Student: The target is the coenzyme Q-binding protein COQ10 START domain-containing protein from Gemmata, and the binder is a 94-residue minibinder.
Target sequence: MPDDVFTLRSPMPVSADELYAWHARPLAFRRRAPPWEDTRVVKQEGAFGADGFRVTLRTNVVGPVSGTWLAESYDFRPGLGFRDRQIEGPFAAFNHNHDFIPNGPDRSFLEDRIEYRVPLGWPGRVLGSGIVKRRLAQVFAVMGRH
Starting binder sequence: MSEEERERRAEEFMRKILRKIREGDLDELMELVFPERMRELFRRMVESGDPEAMIQFMAASYMFIKKLREMGVSDEEIDEIGEELIERLLEAVE

Backbone model:
């Protein structure tokens, strides 16, 4: 089982079908990549909409230092969602489910469910995950006071 | 730009990082590791709970930590420096 789960539902000003179509664009994976200077698609295998679709990205993560992400997409449900898994990248495990939930003809919700595990033996694991979790809990507490 | 040129620039940058770690120059480390673009990403993560910003920040952090380890920075040094830099970054978003 992954060590951590993050779920967020966001209202979107476009239909579910439009939201699905946006995720089919070649650089949709850039949103999950480290900060985006000089992000490059170095390989694509298969096609969006078919299980086993793979994209390999390289992007600068800190200054000129680059990292590689290889992601595989699967469980495509046209207009409704799909899943990604990390094949190669910074996490020990990374799974991302996208659900596109209709909210009338011109609106939708995007439900992101991210399951991830930090690399074993990384000394900063508790710091990085704990600090981010504490800040997210603070943000959610403020948002929930309405 | 070629991948070889990118690698040369990355190596030069990492040598500079290692020098600043050795010297204890936290102000310059902050500027090298967290330029304004990275600070904005952190701000989006902390203030709005943006999951894409969170994932991007964590991925960048872990990839950079991996590079530091490959260049011989100890886990204790990485944790100590990381805690100090994150604290400064939190102060900067307030």
């Amino acid at each position: 089982m992954p060590d951590d789960v993050f779920t967020l539902r966001s209202p979107m000003p476009v239909s579910a079908d439009e939201l699905y179509a946006w995720h089919a664009r070649p650089l949709a994976f850039r949103r999950r990549a480290p900060p985006w200077e000089d992000t490059r698609v170095v390989k694509q295998e298969g096609a969006f909409g078919a299980d086993g679709f793979r994209v390999t990205l390289r992007t600068n993560v800190v200054g000129p230092v680059s990292g590689t992400w290889l992601a595989e997409s699967y469980d495509f449900r046209p207009g409704l969602g799909f899943r990604d898994r990390q094949i190669e990248g910074p996490f020990a495990a990374f799974n991302h489910n996208h659900d596109f939930i209709p909210n009338g003809p011109d609106r939708s919700f995007l439900e992101d469910r991210i399951e991830y595990r930090v690399p074993l033996g990384w000394p900063g694991r508790v710091l990085g995950s704990g600090i981010v979790k504490r800040r997210l809990a603070q943000v959610f507490a403020v948002m929930g006071r309405h | 730009m070629s991948e070889e040129e990118r690698e040369r620039r990355a190596e030069e940058f990492m040598r500079k990082i290692l020098r600043k770690i050795r010297e204890g120059d936290l102000d310059e480390l902050m500027e090298l590791v967290f330029p304004e673009r990275m600070r904005e990403l952190f701000r989006r993560m902390v203030e709005s709970g943006d999951p894409e910003a969170m994932i991007q920040f964590m991925a960048a952090s872990y990839m950079f930590i991996k590079k530091l380890r490959e260049m011989g920075v100890s886990d204790e040094e990485i944790d100590e420096i990381g805690e100090e830099l994150i604290e400064r970054l939190l102060e900067a978003v307030e």

Tutor: Every structure and every verdict on binding here is computed from a modelled interface, not measured.

Student: Start with F13→L+K66→P. F13 is in the binder's helix 1 and K66 in its helix 4. Is the pair predicted to be harmful or helpful to the complex?

Tutor: Neither; it is predicted to be roughly neutral, so the starting design stays the current lead and neither mutation is carried forward. The binder's F13 packs against the target's V62, G63, P64 and V65, while L13 keeps only V62. K66 has no steady contact with the target, and neither does P66. Leucine is still greasy, which probably helps it stand in for phenylalanine on this apolar patch.

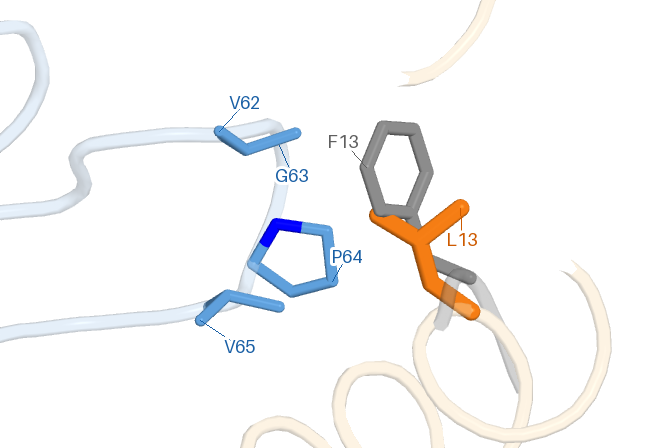
Close-up of F13→L, with the old side chain in gray, the new one in orange and the target's V62, G63, P64 and V65 in blue. In every panel, a dashed line is a polar contact in that particular model; the text counts only contacts that most of the models share.

Student: Next, R6→H+I55→L, with R6 in helix 1 and I55 in helix 4. Would this mutant be expected to hold the target more firmly?

Tutor: No, about as firmly as before, by the prediction, so the lead is unchanged. The binder's R6 forms a salt bridge with the target's D38 and lies against R40, a like charge. H6 keeps only the contact with R40. I55 sits against the target's W69, F94 and I114, whereas L55 meets F91, I114 and Y116. Isoleucine and leucine are similar in size and equally apolar, so an even result at 55 is unsurprising.

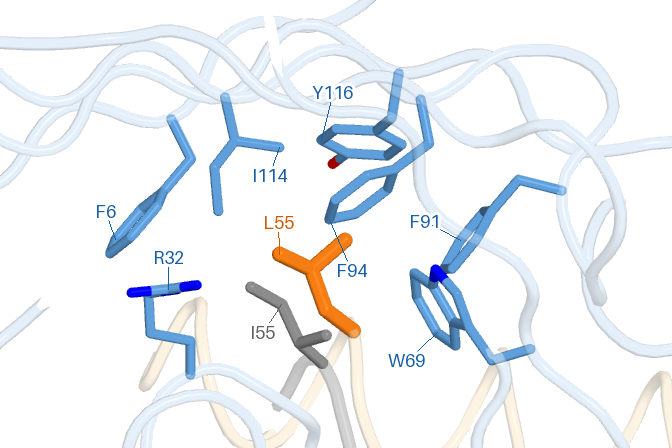
Close-up of I55→L with the target's F6, R32, W69, F91, F94, I114 and Y116.

Student: What's the likely effect of G82→N, in helix 5?

Tutor: Likely no real change in predicted binding, and the starting design still leads. G82 has no steady contact with the target, and N82 only grazes the target's R125 and V126. Elsewhere, the binder's I55 picks up F91. Asparagine adds a small polar side chain, but with so light a touch it probably has little to offer.

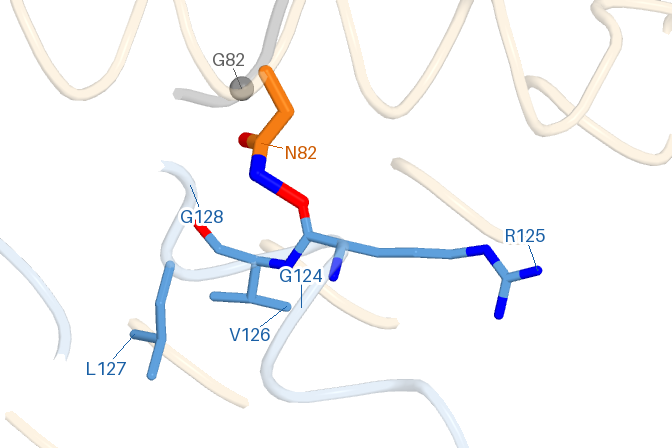
Close-up of G82→N with the target's G124, R125, V126, L127 and G128.

Student: Now M54→K, in helix 4. Tell me whether it affects how the binder is predicted to bind.

Tutor: It seems to: predicted binding improves, and K54 is carried forward in a new current lead. M54 packs against the target's F6 and L136. K54 gives up both and forms a salt bridge with the target's D4. The modelled pose shifts as well: the binder's I55 gains Y116 but loses F94, and Y62 gains a hydrogen bond to the backbone of P119. A positive charge near an aspartate is a plausible source of the gain, though the shift may contribute.

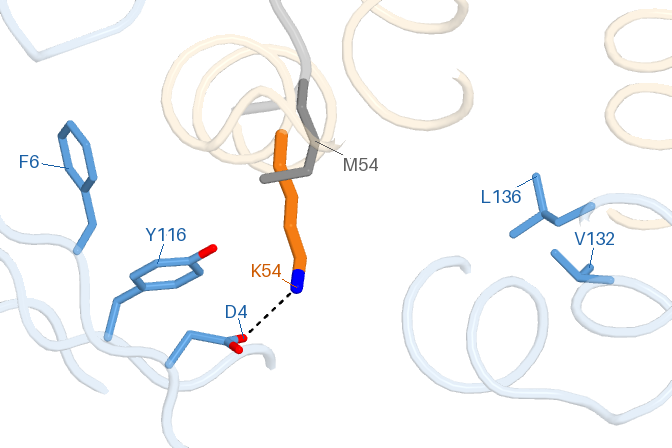
Close-up of M54→K with the target's D4, F6, Y116, V132 and L136.

Student: On that lead, M38→T+A59→L changes helix 3 and helix 4. Is it predicted to be a poorer binder than the current lead?

Tutor: Yes, a much poorer one, so the lead stands. M38 merely brushes the target's V61, and T38 has no steady contact. A59 touches the target's P34, P90 and F91; L59 swaps P34 for W36 and W69 and keeps the other two. Meanwhile the binder's Y62 loses V118. So position 59 gains contacts while the prediction gets far worse. Leucine's extra bulk may crowd a spot where alanine fits, but the two mutations came together and can't be separated.

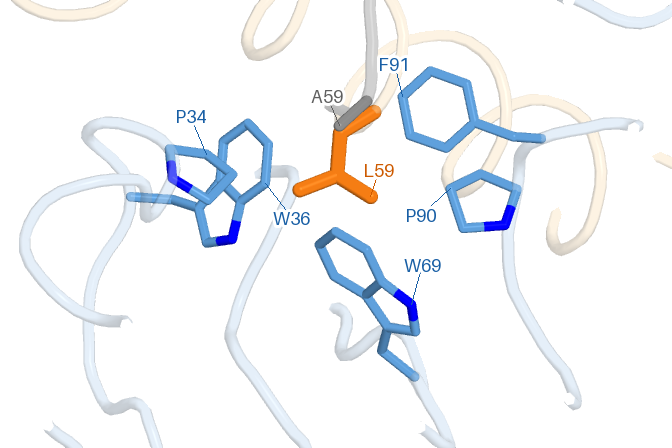
Close-up of A59→L with the target's P34, W36, W69, P90 and F91.

Student: Then E52→F+M58→L, both in helix 4. Up, down or flat for predicted binding?

Tutor: Up. Both mutations are carried forward, alongside K54, in a new current lead. E52 has only marginal contact with the target's F6, while F52 packs on F6 and L8. M58 lies against the target's F91, P123 and L127, and L58 keeps all three and adds Y116. Replacing a charged side chain with an aromatic one probably suits the apolar F6 and L8, but no mutant tests either change alone, so the credit belongs to the pair.

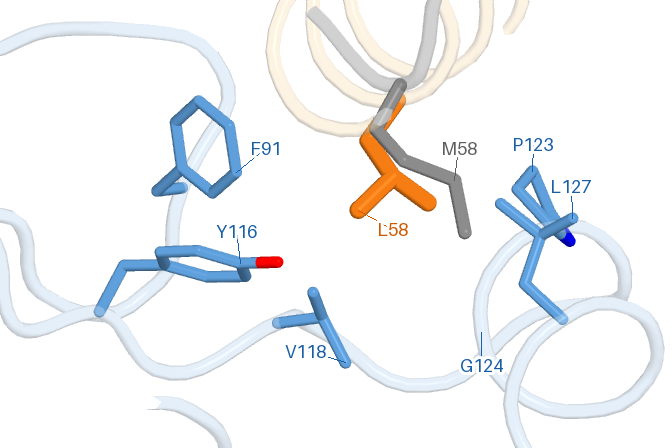
Close-up of M58→L with the target's F91, Y116, V118, P123, G124 and L127.

Student: From here, A59→W+D79→S, in helices 4 and 5. Harmful or helpful, by the prediction?

Tutor: Harmful; predicted binding is worse, and the lead keeps A59 and D79. A59 now packs on the target's W36, P90 and F91, and W59 adds W69. D79 has a salt bridge with the target's R125, which S79 replaces with a hydrogen bond. Around them, the binder's I55 loses F91, L58 loses P123 and M45 loses L127. Tryptophan is far larger than alanine and may disturb those neighbours, but the lost charge at 79 is tangled up in the same result.

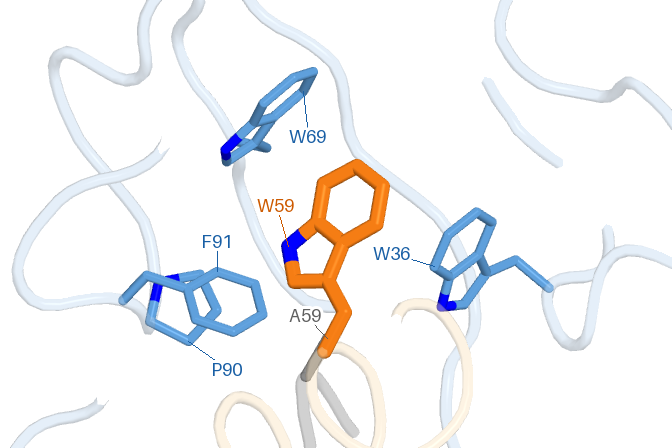
Close-up of A59→W with the target's W36, W69, P90 and F91.

Student: Back to helix 1 with F13→Y. Would the binder be expected to hold on more firmly?

Tutor: No, about as firmly as before in the prediction, so F13 stays. F13 packs on the target's V62, P64 and V65; Y13 keeps those and adds G63. Elsewhere, the binder's R37 gains W36 and A59 loses it. Tyrosine keeps the aromatic ring, which probably explains why so little changes. With the earlier leucine pair also neutral, this position looks tolerant.

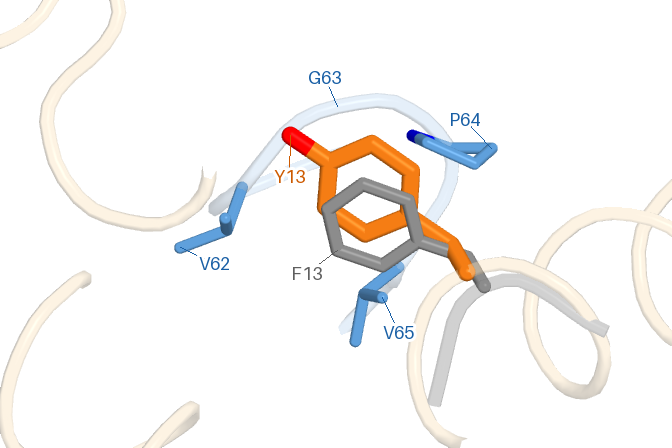
Close-up of F13→Y with the target's V62, G63, P64 and V65.

Student: What's the likely effect of A10→G, also in helix 1?

Tutor: Likely no real change in predicted binding, and A10 is kept. A10 packs on the target's V65, while G10 only skims P64 and V65. In the same model, the binder's E7 gains a salt bridge with the target's R58, F13 gains G63, and A59 loses W36. Alanine's side chain is a single methyl group, so removing it probably costs little.

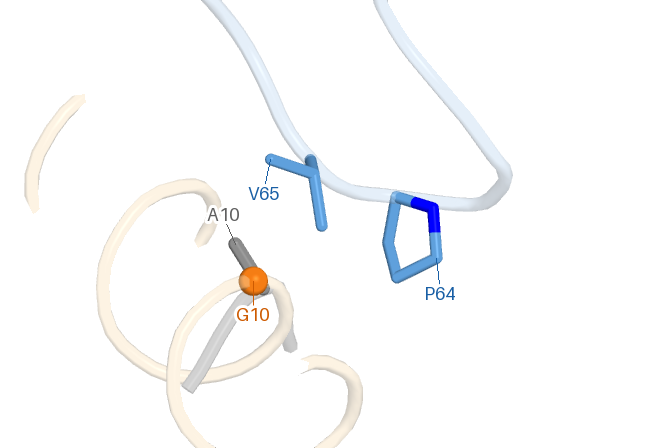
Close-up of A10→G with the target's P64 and V65.

Student: K54→Y+K66→Y replaces two lysines in helix 4, including the one gained earlier. Tell me whether it affects predicted binding.

Tutor: It doesn't appear to, so both lysines stay in the lead. K54 has its salt bridge with the target's D4, and K66 now has one with E88. Y54 packs instead on the target's L136 and F140, and Y66 packs on P90 and P123 with a hydrogen bond to the backbone of P90. The pose shifts, and the binder's L58 loses P123 while I55 loses I114. Tyrosine can both pack and hydrogen-bond, which may offset the lost charge pairs. Lysine at 54 therefore looks useful but not irreplaceable.

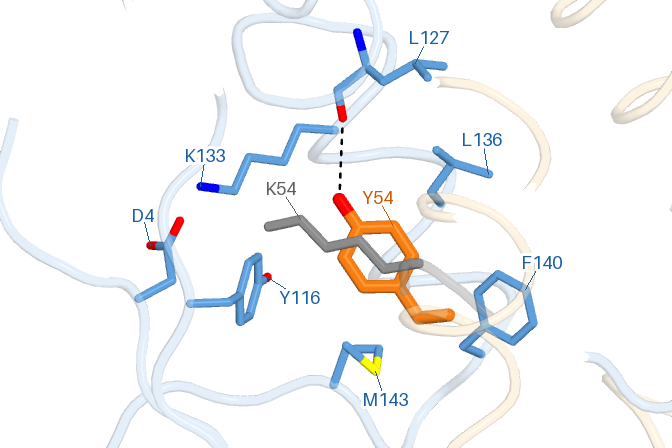
Close-up of K54→Y with the target's D4, Y116, L127, K133, L136, F140 and M143.

Student: Is L58→Q+I78→M, in helices 4 and 5, predicted to be a poorer binder than the current lead?

Tutor: Yes, a poorer binder, and L58 and I78 remain. L58 packs on the target's F91, Y116, P123 and L127. Q58 keeps F91 and Y116, and adds hydrogen bonds to Y116 and to the backbone of G128. I78 has slight contact with the target's W122, which M78 loses. A polar glutamine is probably a weaker match for this mostly apolar patch, even with new hydrogen bonds, though the change at 78 came along with it.

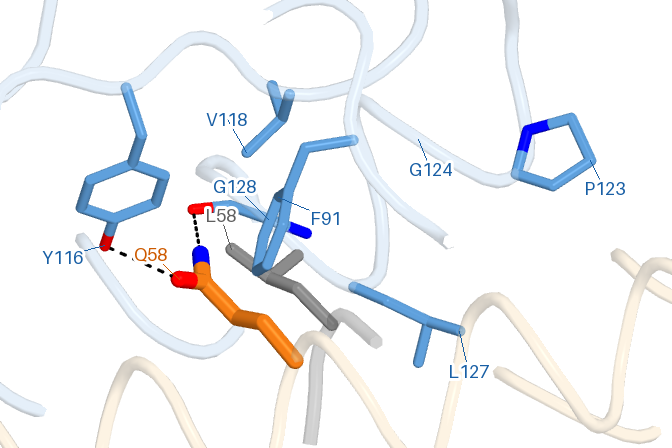
Close-up of L58→Q with the target's F91, Y116, V118, P123, G124, L127 and G128.

Student: I55→K stands alone, in helix 4. Up, down or flat?

Tutor: Down; predicted binding is worse, and I55 stays. Both I55 and K55 touch the same target residues: F6, F91, F94, I114 and Y116. The only listed loss is the contact between the binder's A59 and the target's W36. What differs is the chemistry: lysine brings a positive charge into an apolar, aromatic cluster with no acidic partner among its contacts, and that is the likely cost. The earlier leucine, tested within a neutral pair, fits the same reading.

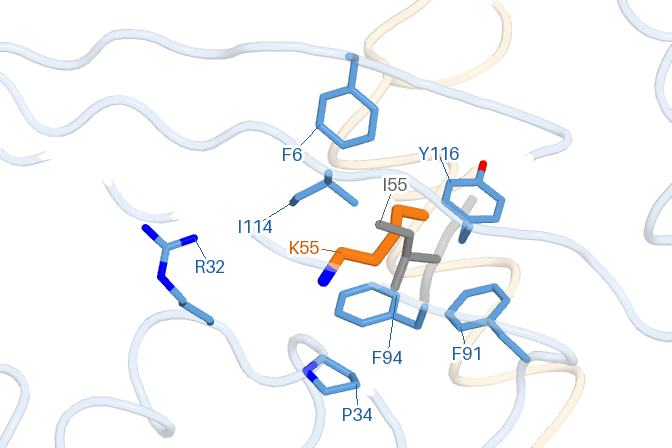
Close-up of I55→K with the target's F6, R32, P34, F91, F94, I114 and Y116.

Student: Q56→M+R69→Y is also in helix 4. Harmful or helpful, as predicted?

Tutor: Harmful; the prediction is worse, so Q56 and R69 are retained. Q56 packs on the target's P34 and P35 and hydrogen-bonds to the backbone of P35. M56 packs on P34 and W69 without that bond. R69 and Y69 each make only a fleeting contact, with the target's L120 and W122 respectively. The pose shifts, and the binder's L58 loses P123 and L127. Methionine can't replace glutamine's side-chain hydrogen bond, which may matter, but the pair leaves the cause open.

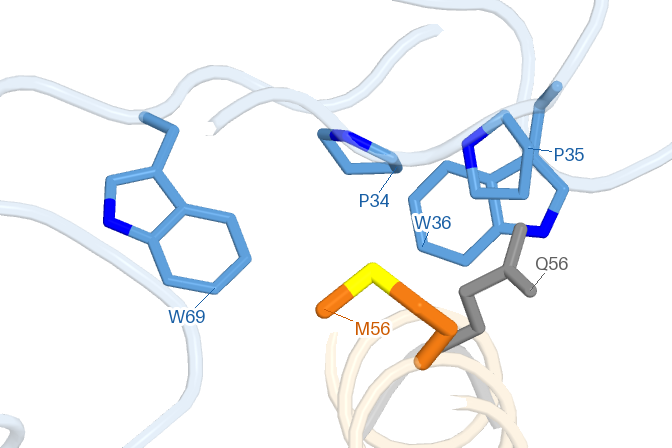
Close-up of Q56→M with the target's P34, P35, W36 and W69.

Student: V46→I+I86→A touches helices 3 and 5. Would it be expected to grip the target more firmly?

Tutor: No, about as firmly as before by the prediction, and the lead is unchanged. V46 lightly meets the target's V132 and L136, while I46 packs on V132 and R135. I86 packs on the target's W122 and V126, which A86 hardly reaches. One position gains and the other loses, so the two may offset each other. Salt bridges from the binder's R6 to D38 and from D79 to R125 also vanish, with no predicted penalty overall.

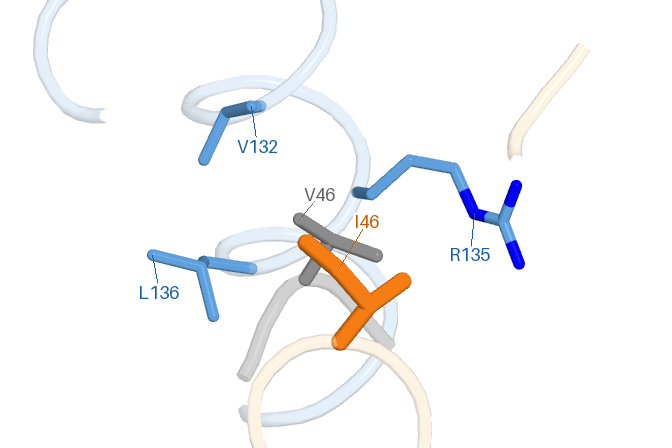
Close-up of V46→I with the target's V132, R135 and L136.

Student: What's the likely effect of A60→S in helix 4?

Tutor: Likely no real change in predicted binding, so A60 stays. A60 packs on the target's V61, and S60 makes only faint contact with N60 and V61. The binder's F13 gains G63 and M63 gains T59. Serine is nearly as small as alanine, so the swap probably disturbs little despite its added polarity.

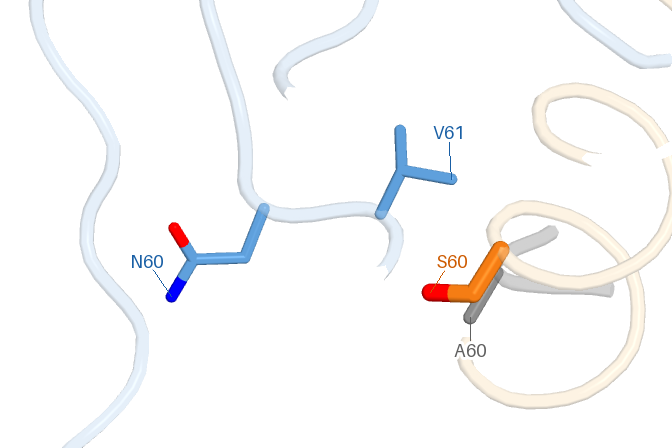
Close-up of A60→S with the target's N60 and V61.

Student: F57→V+Y62→F trims two aromatic side chains in helix 4. Tell me whether predicted binding changes.

Tutor: It seems to: predicted binding weakens, and F57 and Y62 are kept. F57 packs on the target's L127, but V57 has no steady contact. Y62 packs on the target's P90, V118, P119 and P123 and hydrogen-bonds to the backbones of P119 and G124. F62 packs on P90, F91, V118, P119 and W122, with no hydrogen bonds. Phenylalanine lacks tyrosine's hydroxyl, so those bonds can't form, a likely part of the loss. The smaller valine and a shifted pose may also contribute.

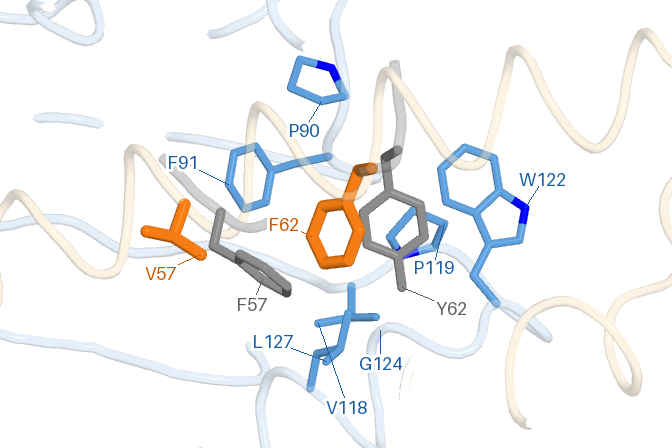
Close-up of Y62→F and F57→V with the target's P90, F91, V118, P119, W122, G124 and L127.

Student: Is E3→D, in helix 1, predicted to be a poorer binder than the current lead?

Tutor: No, an equivalent one, and E3 remains. E3 forms a salt bridge with the target's R40, whereas D3 only just touches it. The binder's R6 also loses its salt bridge with D38, while M63 gains T59. Aspartate has the same charge on a shorter side chain, which may be why the bridge is lost. The prediction hardly registers it.

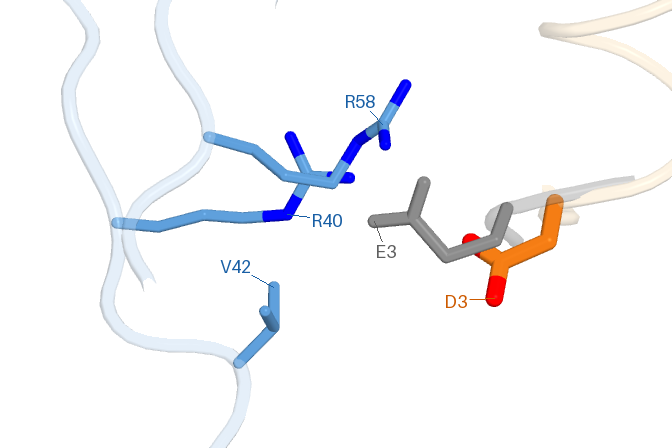
Close-up of E3→D with the target's R40, V42 and R58.

Student: R6→K+G82→D pairs helix 1 with helix 5. Up, down or flat?

Tutor: Down, and by a lot in the prediction; R6 and G82 stay. R6 has a salt bridge with the target's D38 and packs on R40. K6 keeps only the like charge near R40. G82 barely meets the target's W122, while D82 packs on W122 and R125 and forms a salt bridge with R125. In exchange, the binder's E83 loses its own bridge to R125, I86 loses W122 and R9 loses P64. The R6 bridge also disappears in neutral mutants, so its loss alone is a poor explanation. The contacts don't account for so large a drop.

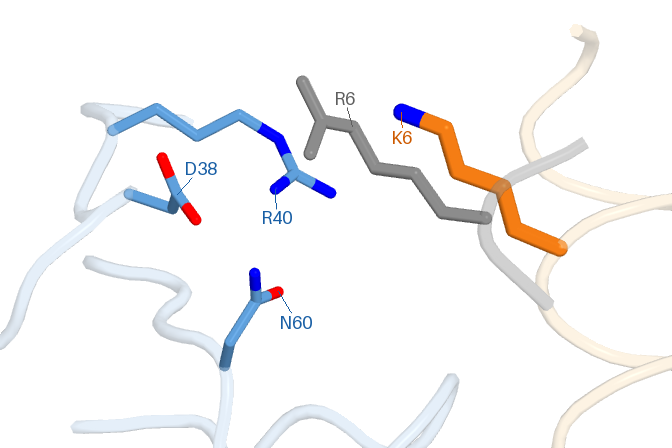
Close-up of R6→K with the target's D38, R40 and N60.

Student: And L41→I+V93→L, in helices 3 and 5: harmful or helpful?

Tutor: Neither; it is predicted to be roughly neutral, and the lead is unchanged. Neither L41 nor I41 has steady contact with the target. V93 has none either, and L93 just grazes R135. The binder's F52 gains P34 and I114, and F13 gains G63. Both swaps exchange similar apolar side chains away from the main contacts, which probably explains the even result.

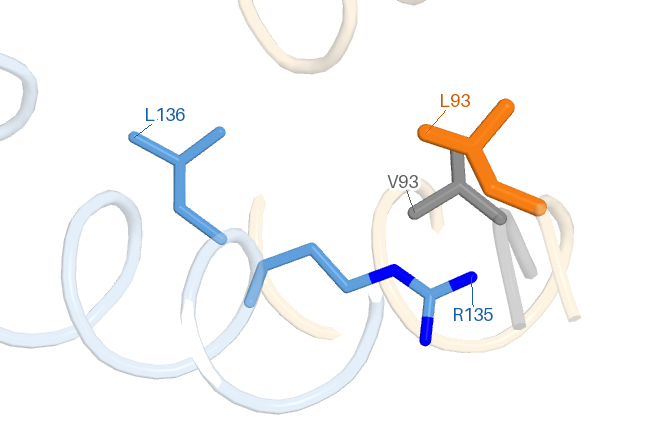
Close-up of V93→L with the target's R135 and L136.

Student: So which design finishes as the overall best?

Tutor: The one carrying M54→K, E52→F and M58→L, predicted to bind far better than the starting design. Whether it really binds is unknown.
Final binder sequence: MSEEERERRAEEFMRKILRKIREGDLDELMELVFPERMRELFRRMVESGDPFAKIQFLAASYMFIKKLREMGVSDEEIDEIGEELIERLLEAVE

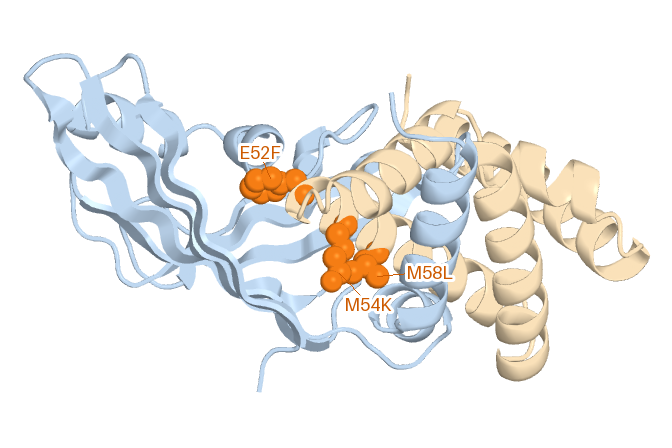
The whole final complex, target in pale blue and binder in pale orange, with F52, K54 and L58, the side chains that differ from the start, as orange spheres.

Student: What does this target want from a binder?

Tutor: The predictions favor an apolar helix 4. Its I55 and L58 meet the target's F91 and Y116, with I55 also reaching F6, F94 and I114, and L58 reaching P123 and L127. Position 55 wants an uncharged, greasy side chain; lysine there is the clearest single mistake to avoid. Position 58 seems to want the same, though glutamine was tested only in a pair. An aromatic residue at 52 suits the target's F6 and L8, with its credit shared with L58.

Student: And the more particular positions?

Tutor: Keep 59 small: leucine and tryptophan both came in losing pairs, though neither was tested alone. Tyrosine at 62 and glutamine at 56 offer hydrogen bonds to the target's backbone, and F57 packs on L127; replacing them came with losses, again only in pairs. Lysine at 54 suits the target's D4, but tyrosine may serve too.

Student: Where is there freedom?

Tutor: Mostly in helix 1. Position 13 accepts phenylalanine or tyrosine, and probably leucine, against the target's V62, P64 and V65. Glycine at 10 and aspartate at 3 are predicted to be neutral, as is serine at 60 in helix 4. Single salt bridges at the edge, such as R6 with D38, can disappear without a predicted cost. Still, avoid combining lysine at 6 with aspartate at 82: that pair is predicted to be far worse, for reasons the contacts leave unclear.